Researcher: The target is alkyl hydroperoxide reductase from Ktedonobacter sp.

Target sequence: MRSDIVPGAKFPDYELTDHTKTRRRLSELQGINPMILLLSRGHFCPKDHQQHLELAAFYSKIAVAYTRIVTISTDNILEANEFRDAVGAQWPFLSDSGRKVQQDLDIQEYTDPHHNPMIPHTLVLEPNLVIYKIYNGYWFWGRPSTLVRTPVNKGE

Starting binder: SKMTFEDFLKENFVISETVFLFLMAGAAYMKSLGFTEEEIVEWGKIVLKEYQKLKGAEGKLDLSVLDESAEFIKFMKKVQKEFIKKVLKRKQ

Predicted structure:
């Protein structure tokens, strides 16, 4: 990921089209609330599917309305809508099918050239898109981490 | 060394990614309002005590399988309500 995308910095205020063909800006989706931002490999990935299923089930039961959730993937609009519907999510799914966000953040998954997805990440953002925490999906679900703090596993 | 809220959660709970992320979102919001790490950890201690009352003082929050009991959901809503009260008190 870009070296300036670190805790305490402002996450870029991307504007993308969502699963309903509506243009969405991250700062407007967040409002004055914290945000869980999911950078997902997309609808084809079983691990991302399971992650979203668990998140959607919990969200619907707890009614944590102050926390915003947004998913960005390299899915096109139709795929993003199908993914959202399949997992029962109640938040916007943004399409980066043009791979502008993927390239700008430098998060291309080179080990999967067929799908050319994002390396999965989960971010916790303060209001004003201030980065609080960044998690690679590897820590719980996904590919080996790019973080330097802990040795990356290869023994899956 | 000072304990972070993330370290507090990891040391005191068997926790799912989902619940972890929602608690960290709460911490992020508190931080944006000027709460210190210590104050956020103190909120976490209140949450832990309330959960221990539910589980009979010996329980750990084990979310390796989502607990969808009405009692647990009611507890999580109470935690959210107490969080909102604390945040509103801080602002005025």
């Amino acid at each position: 990921m870009r070296s300036d995308i670190v805790p305490g910095a402002k996450f870029p205020d991307y504007e993308l089209t969502d699963h309903t063909k509506t243009r969405r800006r991250l700062s407007e989706l967040q409002g004055i609330n914290p945000m869980i931002l999911l950078l997902s490999r997309g609808h084809f990935c079983p691990k991302d599917h399971q992650q979203h299923l668990e998140l959607a089930a919990f969200y619907s039961k707890i009614a944590v309305a102050y926390t915003r959730i947004v998913t960005i993937s390299t899915d096109n609009i139709l795929e993003a809508n199908e993914f959202r519907d399949a997992v029962g999510a109640q938040w916007p799914f943004l399409s980066d099918s043009g791979r502008k966000v993927q390239q700008d953040l430098d998060i291309q998954e080179y080990t999967d050239p067929h799908h050319n997805p994002m390396i999965p990440h989960t971010l916790v953002l303060e209001p004003n898109l201030v980065i609080y925490k960044i998690y690679n999906g590897y820590w719980f679900w996904g590919r080996p981490s790019t973080l330097v703090r802990t040795p990356v596993n290869k023994g899956e | 060394s000072k304990m972070t809220f993330e370290d507090f959660l990891k040391e005191n709970f068997v926790i799912s990614e989902t619940v972890f992320l929602f608690l960290m979102a709460g911490a992020a919001y508190m931080k944006s309002l000027g709460f210190t790490e210590e104050e956020i950890v103190e909120w976490g201690k209140i949450v832990l005590k309330e959960y221990q009352k539910l589980k009979g003082a010996e329980g750990k929050l084990d979310l390796s399988v989502l607990d969808e009991s009405a009692e647990f959901i009611k507890f999580m809503k109470k935690v959210q309500k107490e969080f909102i009260k604390k945040v509103l008190k801080r602002k005025q």

All structures and outcomes here are computed rather than measured, and real binding may differ.

What does F22→H do in the binder's second helix?

Modeller: It is predicted to improve binding and becomes the incumbent. Histidine keeps phenylalanine's contacts with target I36, F58, V64 and T67 but gives up L55, Y59 and I69, while binder F72 gains target F58. A smaller, more polar ring may sit more easily here, though lost contacts alone don't explain a gain.

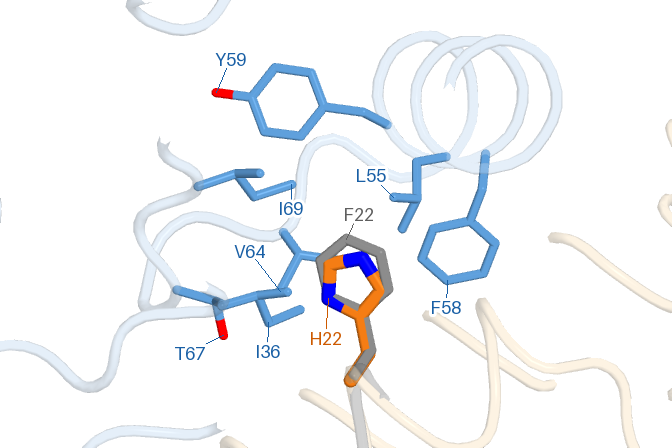
F22→H near target I36, F58 and T67, with the old side chain gray, the new one orange and target residues blue. Each close-up shows one of several predicted models, with close polar atoms joined by dashes; the text counts only contacts that most of the models share.

Researcher: And M24→E/K31→F, along the same helix?

Modeller: This variant scores above the incumbent and replaces it. Methionine lay against target V124, Y132 and K133; glutamate keeps V124, forms a salt bridge with K133 and hydrogen-bonds to Y135. F31 still touches target E126 and Y132, without lysine's salt bridge. The pose shifts, bringing binder K10 and I15 against target W141. The new polar bonds plausibly help, but neither replacement is isolated.

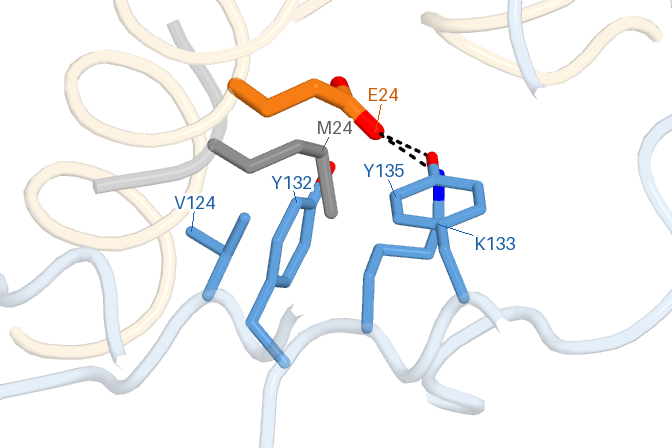
M24→E beside target V124, Y132, K133 and Y135.

Researcher: What about E24→K/S32→Y?

Modeller: It scores far below the incumbent, and the binder cannot be placed reliably. Lysine would put a positive charge where E24 pairs with target K133. Tyrosine might also crowd target E126 and P127, which the small serine touches.

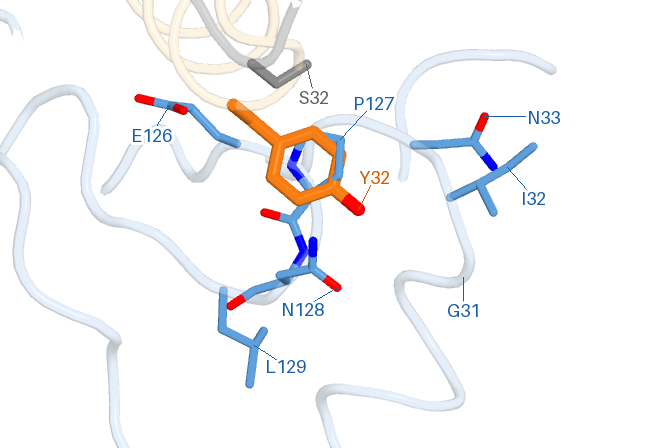
S32→Y near target E126 and P127, overlaid on the incumbent's pose.

Researcher: How does E17→K fare alone?

Modeller: It is predicted to impair binding severely. E17 hydrogen-bonds to the backbone of target W139 and F140. Lysine merely rests against target W141 and G142, in a shifted pose. This loop probably wants a hydrogen-bond acceptor, a role lysine's side chain cannot fill.

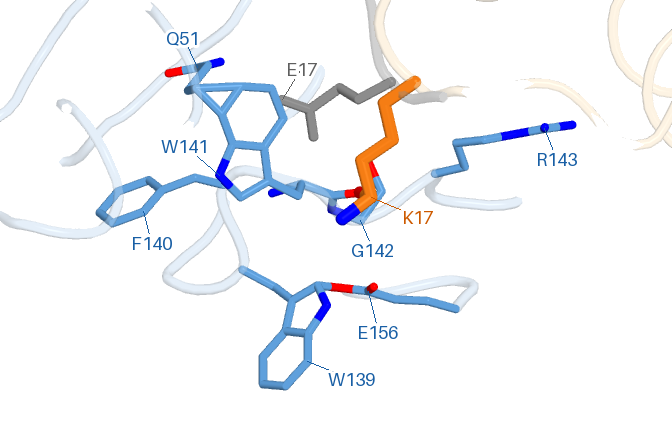
E17→K by target W139, F140, W141 and G142.

Researcher: What happens with D7→E/V19→L/K74→L?

Modeller: The variant scores below the incumbent. Position 7, in the first helix, has no lasting target contact either way, and L19 meets target F58 as valine did. In the fourth helix, L74 loses lysine's contact with target I62. That may contribute, but the three effects cannot be separated.

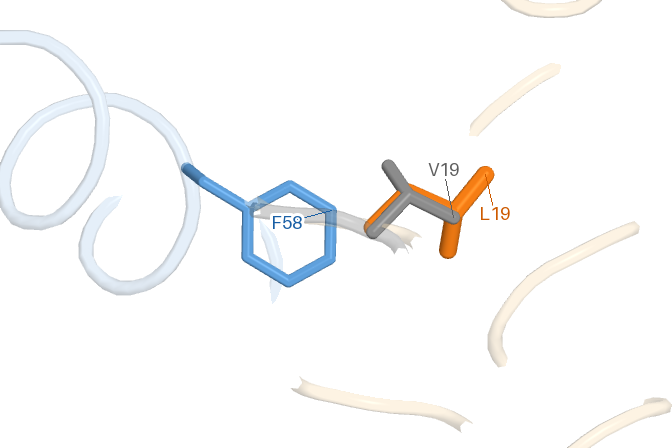
V19→L next to target F58.

Researcher: And I15→L/F31→M?

Modeller: Together they are predicted to impair binding. In a binder loop, I15 lies against target W141 and makes a backbone hydrogen bond to it; leucine only grazes target W139 and P144. M31 keeps target Y132 but loses E126. Either loss could matter.

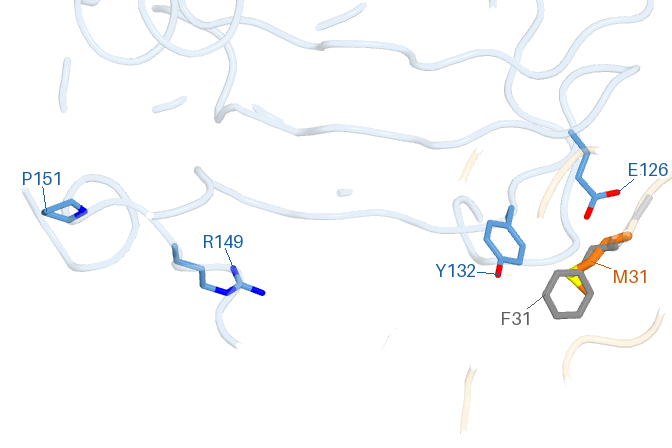
F31→M near target E126 and Y132.

Researcher: Where does D7→E/F31→S/K49→E land?

Modeller: Far below the incumbent. S31 still touches target Y132 and now hydrogen-bonds to E126. Position 7 and position 49, in the third helix, have no stable target contact before or after. Yet the pose moves, and binder D67 loses its salt bridge to target K61. Contacts at the replaced positions don't explain the drop.

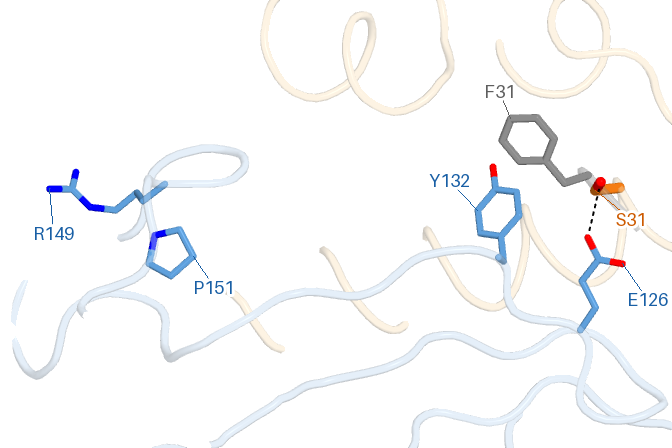
F31→S beside target E126 and Y132.

Researcher: What comes of L9→M/F20→M/A70→R?

Modeller: Predicted binding is greatly impaired, and the pose changes. L9 touched target W141, F20 nestled among target Y135, F140 and W141, and A70 brushed target F58, K61 and I62. None of the replacements holds a contact. Flexible methionine may be a poor substitute for a flat ring in that aromatic cluster, though all three could contribute.

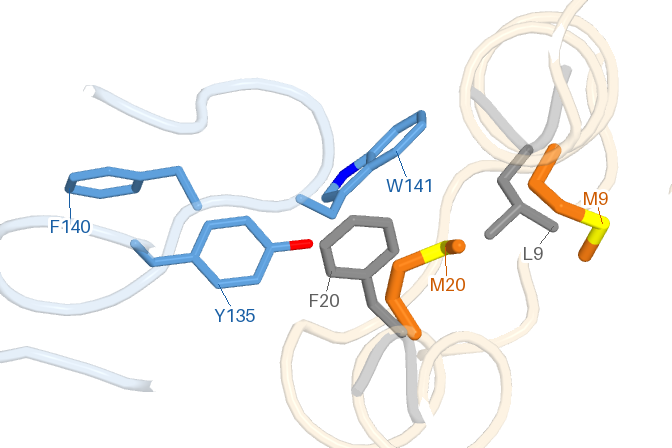
F20→M and L9→M near target Y135, F140 and W141.

Researcher: How about K10→F, in the first helix?

Modeller: It scores below the incumbent. Lysine lay against target W141, whereas phenylalanine reaches target W139, F140 and R143. As the pose shifts, binder I15 and F20 also lose W141. The new aromatic contacts apparently don't repay that disruption.

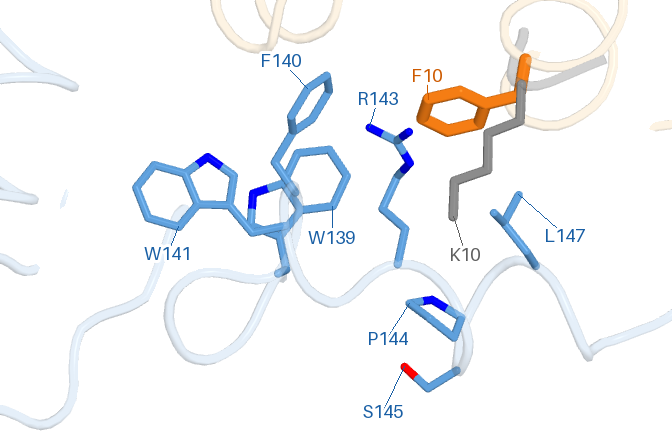
K10→F near target W139, F140, W141 and R143.

Researcher: And E17→Q/F20→L?

Modeller: This pair is predicted to impair binding sharply. Glutamine hydrogen-bonds to target Q51 instead of the loop backbone, though it still touches F140. Leucine keeps only target Y135 of phenylalanine's three aromatic partners. The binder shifts, with K10 and I15 leaving target W141, so both replacements may loosen the hold on that loop.

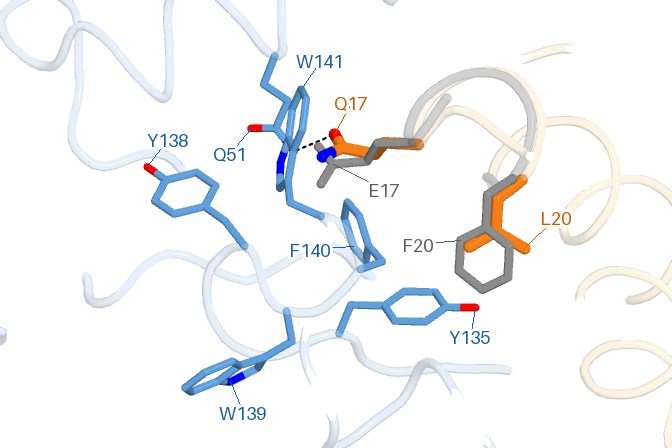
E17→Q and F20→L around target Q51, Y135, F140 and W141.

Researcher: What does E17→F/A28→Y/I73→M give?

Modeller: It scores well below the incumbent, with no trustworthy placement. Phenylalanine cannot make E17's hydrogen bonds, and tyrosine may be too large where A28 meets target E126 and Y132. I73 had touched target F58. Which change matters most is unclear.

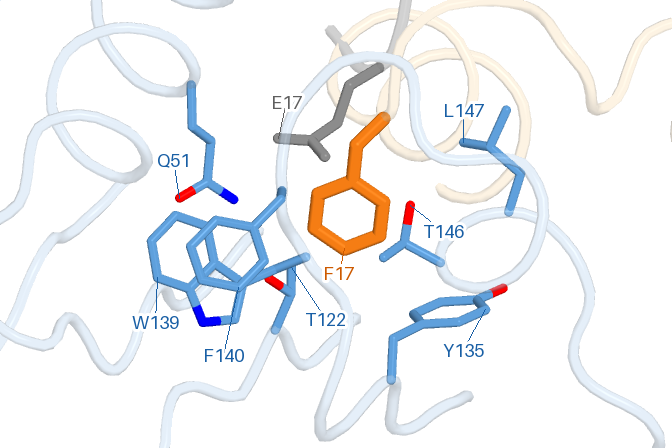
E17→F near target W139 and F140.

Researcher: What about E6→H/L21→Q/A27→V?

Modeller: Binding is predicted to be heavily impaired, and the pose is uncertain. E6 had a salt bridge to target K133 and a hydrogen bond to Y135, while A27 touched target Y132. L21 sat among target I36, T122, Y135 and F140, a largely nonpolar site where glutamine's amide could be costly to bury.

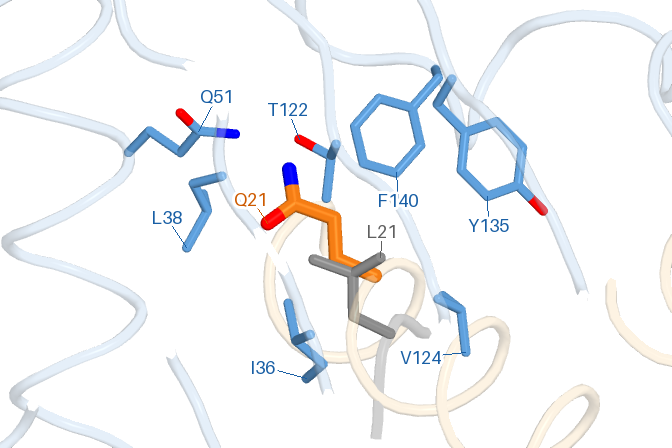
L21→Q among target I36, T122, Y135 and F140, overlaid on the incumbent's pose.

Researcher: And E17→L by itself?

Modeller: It falls far below the incumbent, without a dependable pose. Leucine is near glutamate in size but its side chain cannot hydrogen-bond. Taken with the lysine result, this suggests the target loop needs the carboxylate more than the bulk.

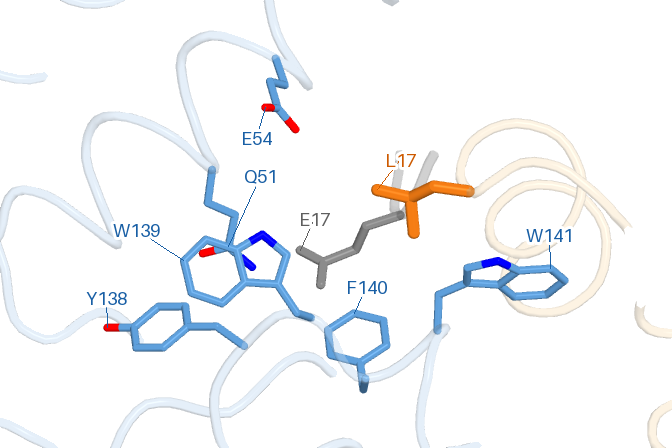
E17→L near target W139, F140 and W141, overlaid on the incumbent's pose.

Researcher: What is the effect of Y29→Q, in the second helix?

Modeller: It is predicted to impair binding substantially. Both residues touch target P34, but elsewhere binder E6 and D67 lose their salt bridges to target K133 and K61. Aromatic rings stack well against proline, so tyrosine may steady the whole helix in a way glutamine cannot.

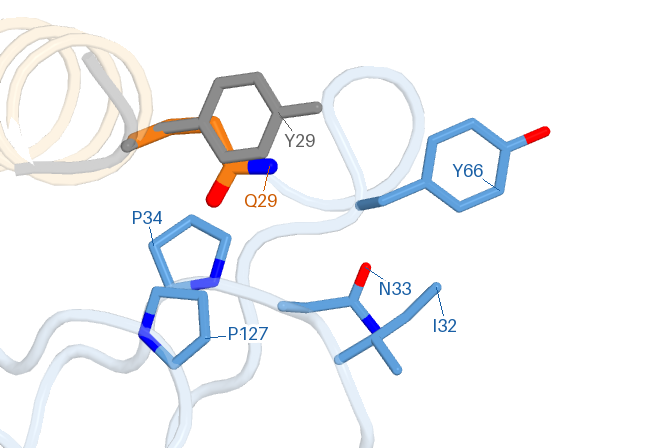
Y29→Q beside target P34 and Y66.

Researcher: How does E37→V/S69→I/K74→Y compare?

Modeller: It scores far below the incumbent and yields no convincing complex. E37, in the third helix, only skimmed target Y132; S69 and K74 touched target F58 and I62. Bulkier groups may crowd that target helix, but the old contacts can't settle it.

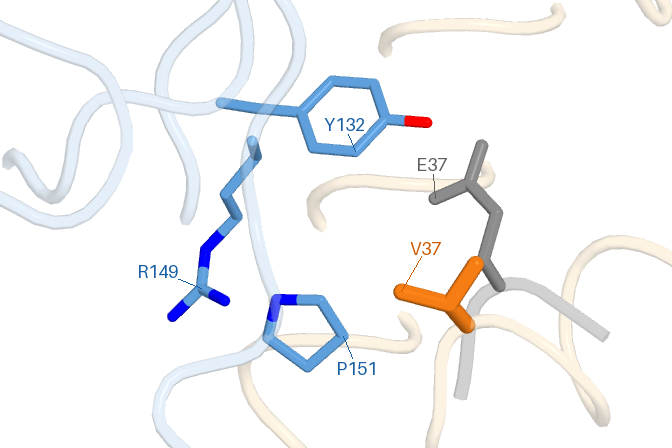
E37→V near target Y132, overlaid on the incumbent's pose.

Researcher: And F20→I/G26→R?

Modeller: The pair is predicted to impair binding markedly. Isoleucine touches target W139 in place of Y135, F140 and W141. Where glycine grazed target Y66, arginine hydrogen-bonds to the backbone of target A65, and the binder repositions. Losing the ring or adding that bulk could each be responsible.

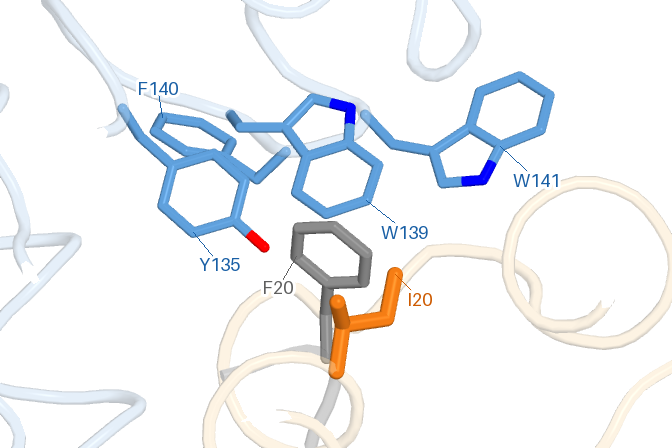
F20→I near target Y135, W139, F140 and W141.

Researcher: What about F31→L/S32→A?

Modeller: This scores far below the incumbent. L31 keeps target Y132 and A32 keeps target P127, but both lose E126. Binder E24 also loses its salt bridge to target K133. Contact with E126 may help secure this end of the helix.

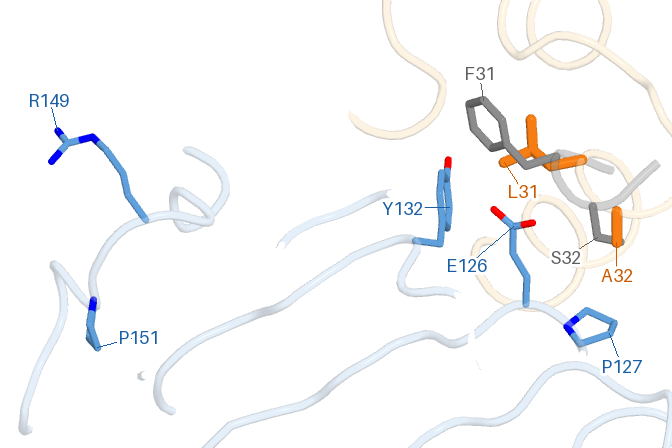
F31→L and S32→A near target E126, P127 and Y132.

Researcher: And D7→E/F31→S/K78→E?

Modeller: It is predicted to improve binding and becomes the incumbent. S31 hydrogen-bonds to target E126 while keeping Y132, and binder E17 gains a hydrogen bond to target W141's backbone. Position 7 and position 78, in the fourth helix, make no persistent target contact. The earlier variant with K49→E instead of K78→E scores far lower, so serine can't simply take the credit. Residues away from the interface seem to matter, for reasons the contacts don't show.

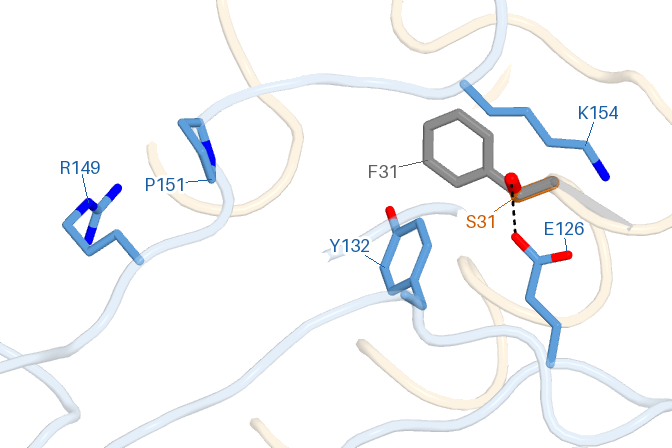
F31→S near target E126 and Y132.

Researcher: Which design is best overall?

Modeller: That one, which scores far above the start and has a confidently predicted interface. Relative to the start, it carries D7→E/F22→H/M24→E/K31→S/K78→E.

Its sequence: SKMTFEEFLKENFVISETVFLHLEAGAAYMSSLGFTEEEIVEWGKIVLKEYQKLKGAEGKLDLSVLDESAEFIKFMKEVQKEFIKKVLKRKQ

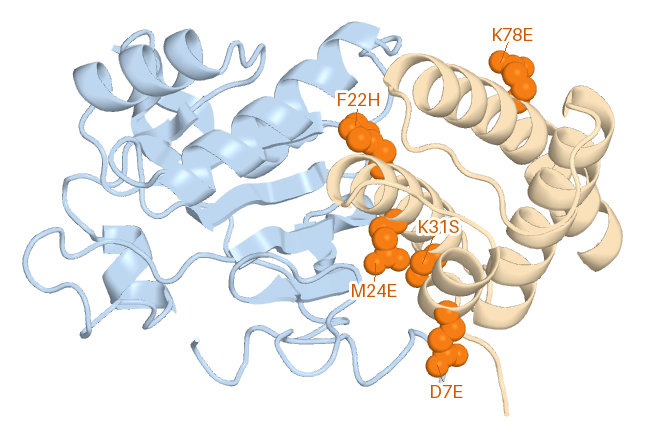
The final complex, with the target pale blue, the binder pale orange and side chains differing from the start as orange spheres.

Researcher: So what does this target want from a binder?

Modeller: The predictions favor an interface carried by the binder's second helix. The clearest preference is glutamate at 17, bonding to the backbone of the target's W139–W141 loop, with binder K10 and I15 against W141. Single replacements also support histidine over phenylalanine at 22, by target I36 and F58, and tyrosine at 29, against target P34.

Combined replacements suggest, less firmly, an aromatic ring at 20, a nonpolar side chain at 21 and an acid at 24 for target K133 and Y135. They also point to small residues at 28 and 32, and one at 31 that reaches both target E126 and Y132. The fourth helix adds contacts with target F58 and a salt bridge from D67 to target K61.

The predictions argue against removing the acid at 17, placing a positive charge at 24, trading the rings at 20 or 29 for nonaromatic side chains, and gaining new contacts at the cost of the hold on target W141.